The binder covers a largely hydrophobic surface of the chaperone SicP from Castellaniella, where several strands meet the neighbouring helices and loops, with acidic side chains along the margins. The structures and binding effects described here are all computed estimates, which only experiments could confirm.

Target sequence: MEEQNDILSRLGDRLGLNLSFGENGKCCLLLDQTLIISIESKSSGWLFYGLLQSSAGWQEKDFWRDLLALNLSLAEQQAGAIAYEPASDALLYTHRLPAAQLDVDDAYEFLGAFANQLEKVRTHLHSQ

Starting minibinder, 63 residues: MSEEKYPSKIVRFRGRSLVAGSDIQVVFRRDPETGDRIAILPFDDYYAVYNLDTRTTTIVPRR

The two are predicted to dock like this:
């Protein structure tokens, strides 16, 4: 916990931001004034979340079937996964940075890769 | 230097803009007029309001 806070603080220094995990273990970021990213500290590493959309589009097609097919493609690419959070009725793109790989340089690179993949997933879902 | 509005602190990250707030969390609500699902980031100077239904973000100054 203290070590993960130190790593997040150093990541913040590298980004030019003051980053900290809140009391709920989360740190929130806004990317390009539109994409909400949260980082959750866990003993197994950091779980990155990106907000995608509500379930409002599910009634129009086999949206959930297509979503599962997308998850298969993401798994084949060793990327993250799309999940549903019932409490917020939100689809999330999630990806874990394992504790064994958790240092400032890896977190910096992971954030960039996560942001890129989050945007790709969002664009794909928007085009459907 | 006078920070007029929002965002409180924007940095550049790989050609993107990035903002963080210390000790803030996402708040999920319903828009009272439309019923749309919204996610709110309450930064010091403004709210970033993401409409999950329309997938649009609005920046609302705080008072």
């Amino acid at each position: 916990m203290e070590e993960q806070n130190d790593i997040l603080s150093r990541l913040g220094d590298r980004l030019g931001l003051n980053l900290s995990f809140g009391e709920n273990g989360k740190c929130c970021l806004l990317l390009d004034q539109t994409l909400i990213i949260s980082i959750e500290s866990k003993s197994s590493g950091w779980l990155f979340y990106g907000l995608l959309q509500s379930s409002a589009g599910w009634q129009e097609k086999d949206f959930w079937r297509d979503l599962l097919a997308l998850n298969l493609s993401l798994a084949e690419q060793q990327a993250g996964a799309i999940a549903y959070e019932p409490a917020s009725d939100a689809l999330l793109y999630t990806h874990r940075l394992p504790a064994a790989q958790l240092d400032v340089d890896d977190a910096y690179e992971f954030l960039g890769a996560f942001a890129n993949q989050l945007e790709k997933v969002r664009t794909h879902l928007h085009s459907q | 230097m006078s920070e007029e509005k929002y965002p409180s602190k924007i940095v550049r990250f790989r050609g993107r803009s990035l903002v963080a707030g210390s000790d803030i969390q996402v708040v999920f609500r319903r828009d009272p007029e439309t019923g749309d699902r919204i996610a709110i980031l309450p930064f010091d100077d403004y709210y970033a309001v993401y409409n999950l239904d329309t997938r649009t973000t609005t920046i609302v100054p705080r008072r």

Each trial makes substitutions in the binder and compares the result with the parent sequence, meaning the best design so far. Only an improvement replaces the parent.

If the starting design acquires K9A+F13M, which way would binding move? Sharply downward, the prediction says. In the parent, loop residue K9 hydrogen-bonds to the backbone of target G16, and F13, on the first strand, rests against target L15, Y108, L111 and G112. The variant cannot be placed with confidence. Methionine may fill that hydrophobic patch less well than a flat ring, but the substitutions are not tested separately.

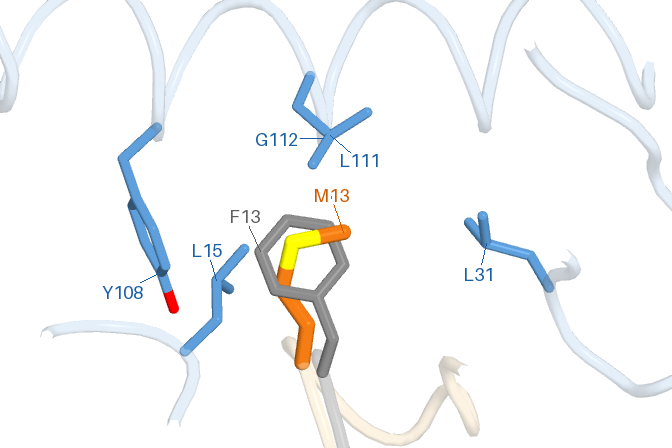
F13M beside target L15, Y108, L111 and G112, with the old side chain gray, the new one orange and target residues blue. Dashes in these pictures mark polar contacts in a single prediction; the text counts only contacts that most of the models share.

Is L52M a neutral change as far as binding goes? No, it is predicted to be beneficial. This binder loop position keeps its backbone hydrogen bond with target S54 and its packing against target L51, Q53 and S54, while losing contact with A90. Flexible methionine may settle more comfortably here, although the contacts show no obvious gain. L52M joins the parent sequence.

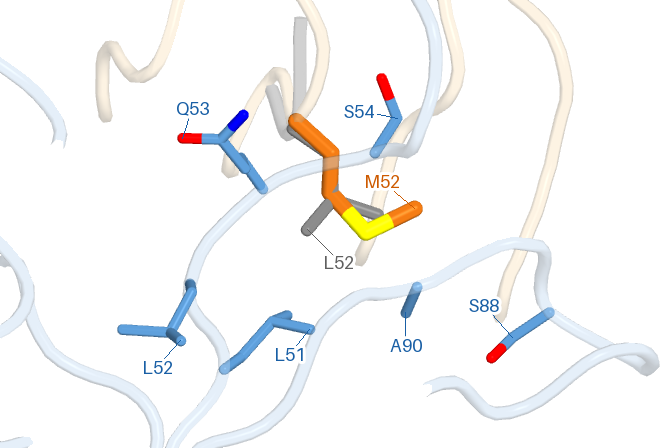
L52M among target L51, Q53, S54 and A90.

What happens to binding when the binder carries R16N+A39F? Predicted binding deteriorates greatly. R16, on the second strand, forms salt bridges with target D32 and E119 and a hydrogen bond with N116. Short, neutral asparagine loses these links, which plausibly outweighs the packing that F39, on the fourth strand, adds against target L51.

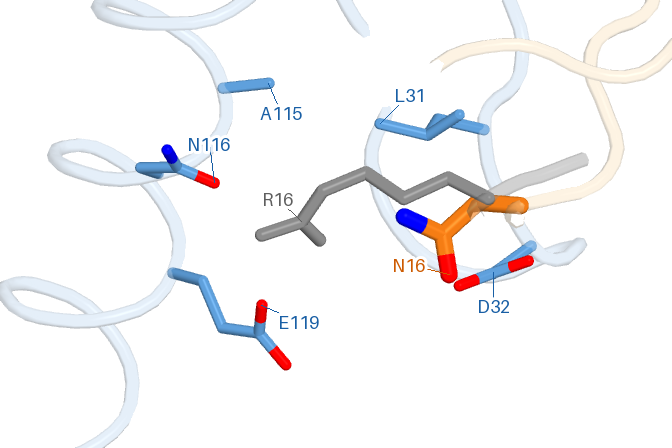
R16N near target D32, N116 and E119.

Is this a worse binder after R14K+R16S? Yes, it is expected to bind far worse. Loop residue R14 normally pairs with target E109, and R16 with target D32 and E119, but the variant has no reliable pose. Lysine preserves the charge and serine does not, so suspicion falls mainly on R16S.

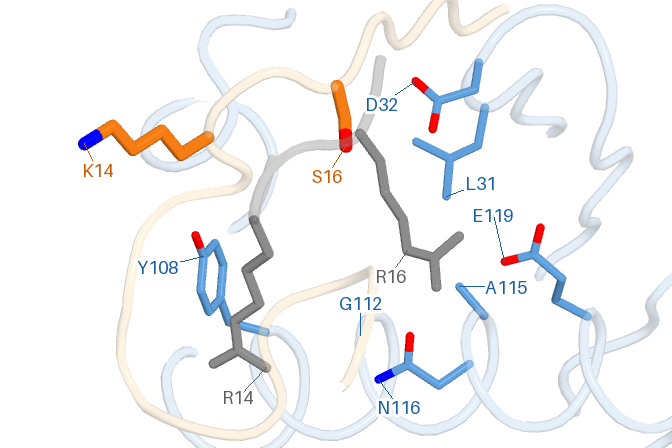
R14K+R16S near target D32, Y108, N116 and E119.

Does R16Y+L18R compromise binding relative to the parent sequence? Yes, severely, according to the prediction, and no dependable complex emerges. Besides removing the charge of R16, the pair puts arginine where the second strand's L18 nestles among target L15, L17, L29 and L31. Burying a charge among leucines is usually costly, so either substitution could be responsible.

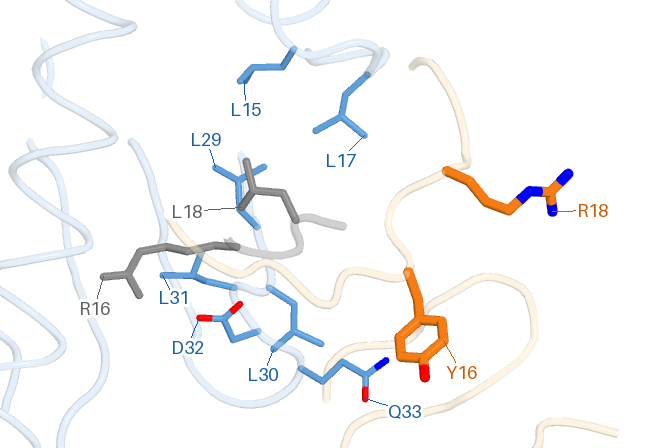
R16Y+L18R laid onto the earlier pose, near target L15, L17, L29, L31 and D32.

Suppose the parent acquires V11F+D53P: where would binding go? Far downward, by the computed estimate. V11, on the first strand, lies against target G16 and L17, and loop residue D53 hydrogen-bonds to target S54. The variant's position is uncertain. Phenylalanine may be too bulky, or proline may distort the loop beside binder M52.

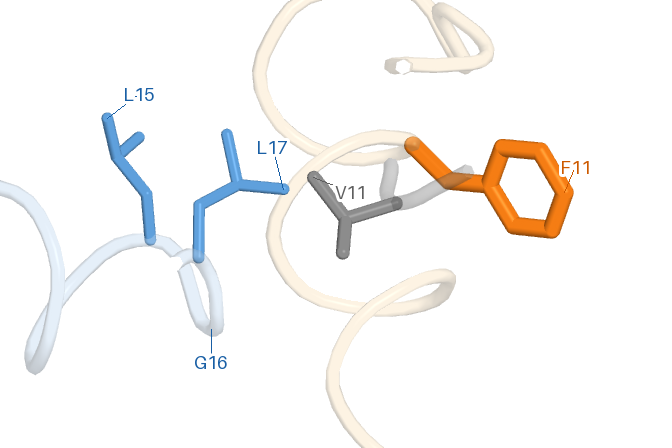
V11F laid onto the earlier pose, beside target L15, G16 and L17.

Is F13V+D23Y neutral for binding? No, it is predicted to be highly detrimental, with no trustworthy pose. Loop residue D23 only grazes target G22 and E23, whereas F13 covers the patch around target L15 and Y108. Shrinking the ring to valine is therefore the likelier cause.

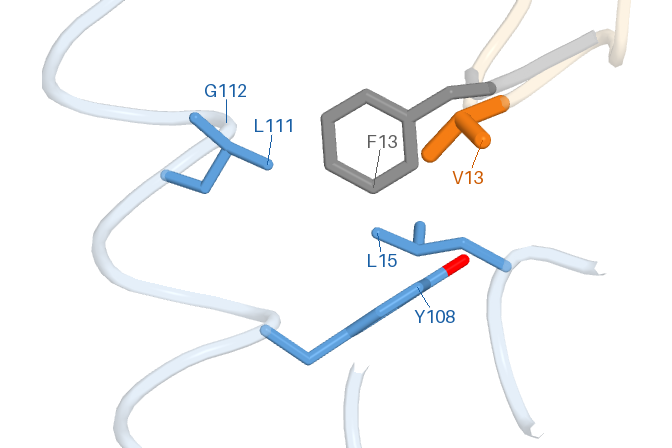
F13V facing target L15, Y108, L111 and G112.

What becomes of binding when the binder carries I24S? It is expected to stay level. In this loop, isoleucine only brushes target C28, while serine hydrogen-bonds to target N24 and touches K26. Binder Q25 loses its own contacts with N24, so the gain may simply be a trade.

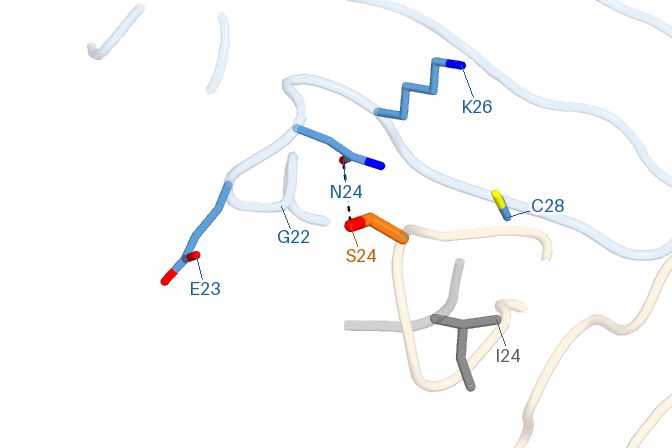
I24S near target N24, K26 and C28.

Does F13Y+F43Y make a worse binder than the parent sequence? Yes, much worse in the prediction. Y13 retains the old packing and adds hydrogen bonds to the backbone of target Y108 and G112, and Y43, in a loop, still touches target L30. The contacts do not explain so large a drop, though hydroxyls can be costly to bury on hydrophobic surfaces.

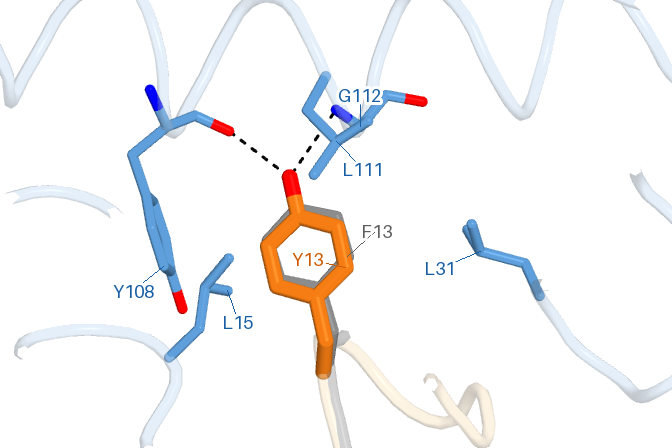
F13Y against target L15, Y108, L111 and G112.

Does R14W+V19I compromise binding? Yes, modelled binding is weaker. Tryptophan packs against target E109, G112 and A113, but gives up the salt bridge to E109 and the contact with Y108. Position 19, on the binder's second strand, keeps its backbone pairing with target L30, making the lost charge the more plausible explanation.

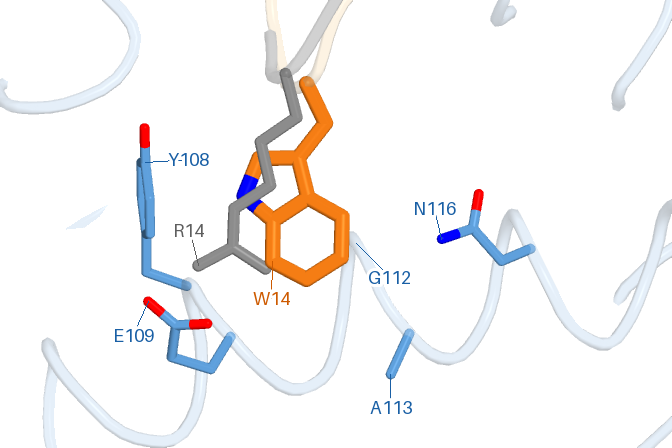
R14W beside target Y108, E109, G112 and A113.

If the parent takes on A20L+F43G, which way does binding shift? Steeply downward, the model suggests. Loop residue A20 has little contact with the target, and leucine there reaches target L30. Glycine, however, abandons the packing of F43 against that same residue. The new leucine may be a poor replacement for the ring, or may crowd its own site.

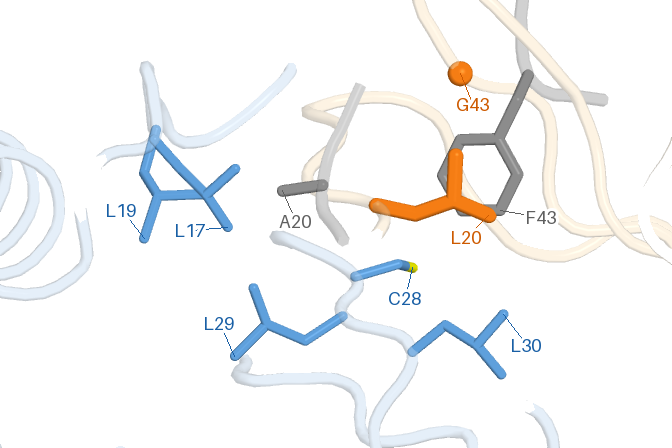
A20L+F43G around target C28, L29 and L30.

Is S17Y a neutral change? No, the predicted harm is large. The binder's second strand still pairs with target D32 through its backbone, but the serine side chain's hydrogen bond to the D32 backbone is gone. This position seems to suit a small hydroxyl-bearing residue, and tyrosine probably holds its hydroxyl too far away.

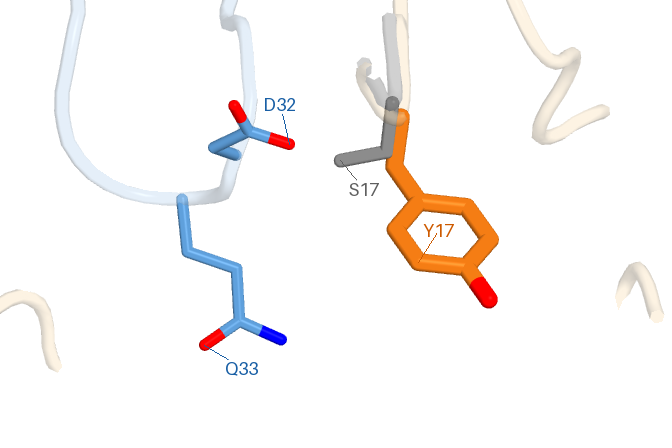
S17Y beside target D32 and Q33.

What happens to binding with R37E? It is predicted to deteriorate drastically, and the variant finds no convincing pose. R37, on the fourth strand, packs against target S54 and forms a salt bridge with D89. Glutamate presumably turns that attraction into repulsion.

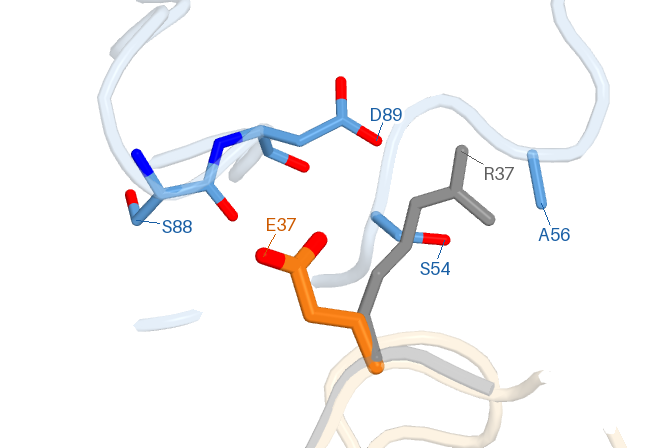
R37E laid onto the earlier pose, near target S54 and D89.

Is the binder any worse after Y50F? No, it is expected to bind about the same. The ring on the fifth strand stays against target L51 and L52, losing the hydrogen bond to the L52 backbone. That hydroxyl appears dispensable, but without an improvement the parent keeps tyrosine.

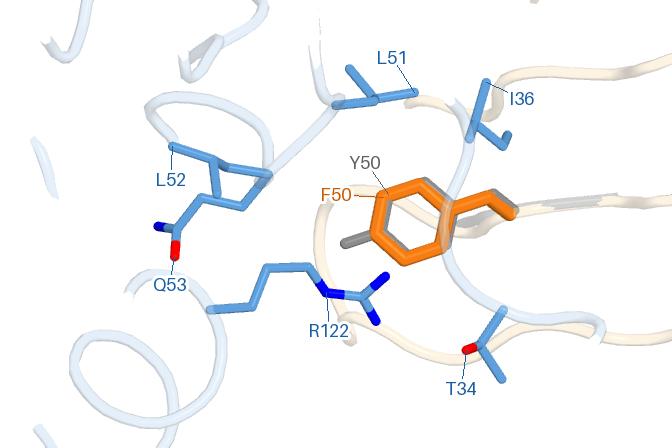
Y50F near target I36, L51 and L52.

Does S17T+V19A compromise binding? No, it is a predicted improvement. T17 preserves the hydrogen bonds that serine makes with target D32, and A19 preserves the backbone pairing with target L30. Threonine's preference for strands might help, but the contacts reveal no clear cause, and neither substitution can be credited alone. Both enter the parent sequence.

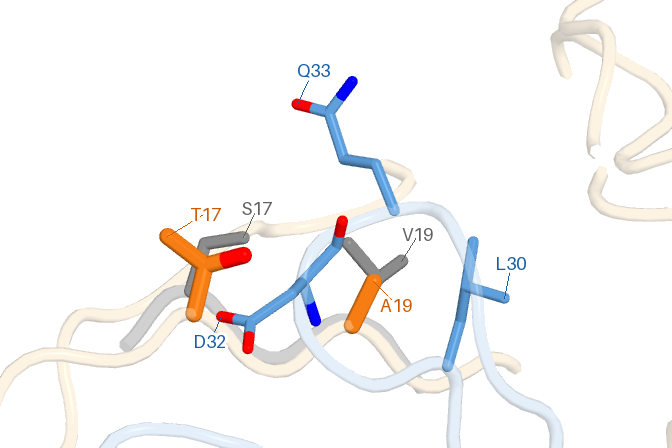
S17T+V19A along target L30, D32 and Q33.

Were the parent to acquire R14K+L18I, which direction would binding move? Upward, the prediction indicates. K14 keeps the salt bridge with target E109 and extends its packing from Y108 to E109 and G112. In this parent L18 touches target L15 and L31, and isoleucine also reaches L17 and L29. Closer packing at either position could account for the gain, and both are carried forward. The result also strengthens the case against R16S in the earlier R14K+R16S pair.

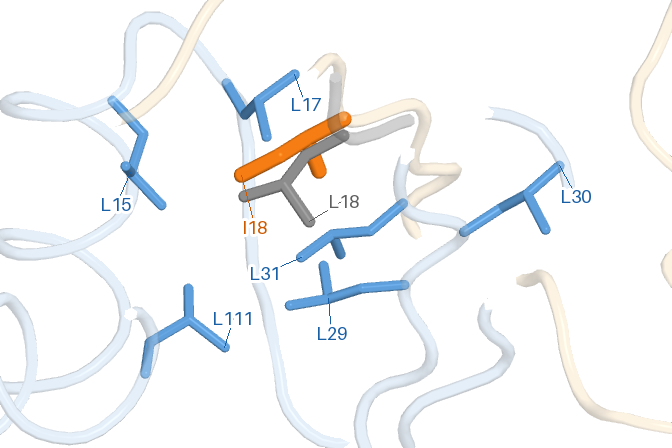
L18I among target L15, L17, L29 and L31.

Is K9N+I24S neutral as far as binding goes? Yes, in the computed comparison. N9 loses the hydrogen bond to the backbone of target G16, while S24 again bonds to target N24 as binder Q25 lets go of it. Since I24S alone is also neutral, K9 seems to contribute little, which points toward F13M as the trouble in the first trial.

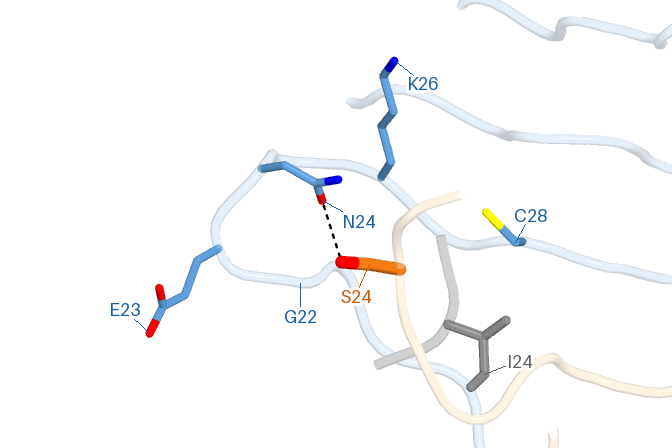
I24S near target N24, K26 and C28, with the old binder laid onto the new pose.

How does binding respond when the binder carries K14E+Y50S? The expected deterioration is large. E14 loses the salt bridge and brings a like charge near target E109. S50 scarcely reaches target I36 and L51, which the tyrosine ring covers. Both losses could contribute, and their shares cannot be separated.

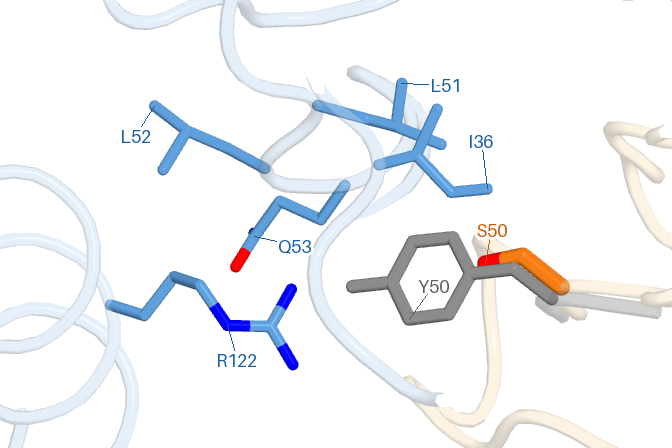
Y50S facing target I36, L51 and L52.

Is this a worse binder after Q25Y+R37K? Yes, it is predicted to bind worse. Loop residue Q25 hydrogen-bonds to target N24 and the K26 backbone, whereas tyrosine makes no lasting contact. K37 still touches target S54 but loses the salt bridge with D89. Either loss may matter, and positive charge alone apparently does not secure that bridge.

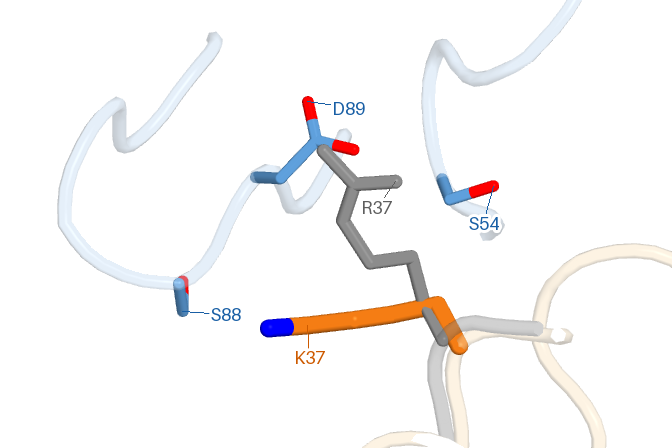
R37K near target S54, S88 and D89.

The best design overall carries R14K+S17T+L18I+V19A+L52M and is predicted to bind far better than the starting design, with a confidently modelled interface.

Final sequence: MSEEKYPSKIVRFKGRTIAAGSDIQVVFRRDPETGDRIAILPFDDYYAVYNMDTRTTTIVPRR

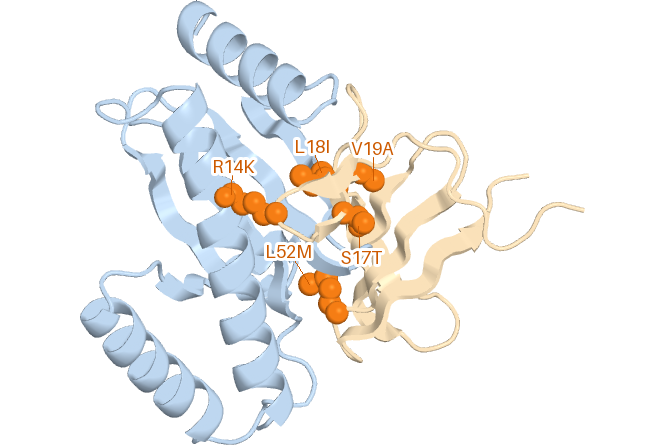
The final complex, with the target pale blue, the binder pale orange and side chains that differ from the start as orange spheres.

For this target, the predictions favor a binder strand whose backbone pairs with target L30 and D32, with a small hydroxyl side chain such as threonine at binder position 17 and alanine acceptable at 19. They favor hydrophobic packing around that strand: phenylalanine at 13 against target L15, Y108 and L111, isoleucine at 18 among the target's leucines, and phenylalanine at 43 over target L30. Farther along, an aromatic ring at binder position 50 and methionine at 52 suit the surface around target L51.

The acidic margins call for positive partners on the binder: lysine or arginine at 14 for target E109, arginine at 16 for target D32 and E119, and arginine at 37 for target D89. Binder positions 9 and 24 look more forgiving. Although much of the evidence comes from paired substitutions, the predictions argue against removing or reversing those charges, placing a charge among the leucines, shrinking the aromatic side chains or putting a bulky ring at position 17.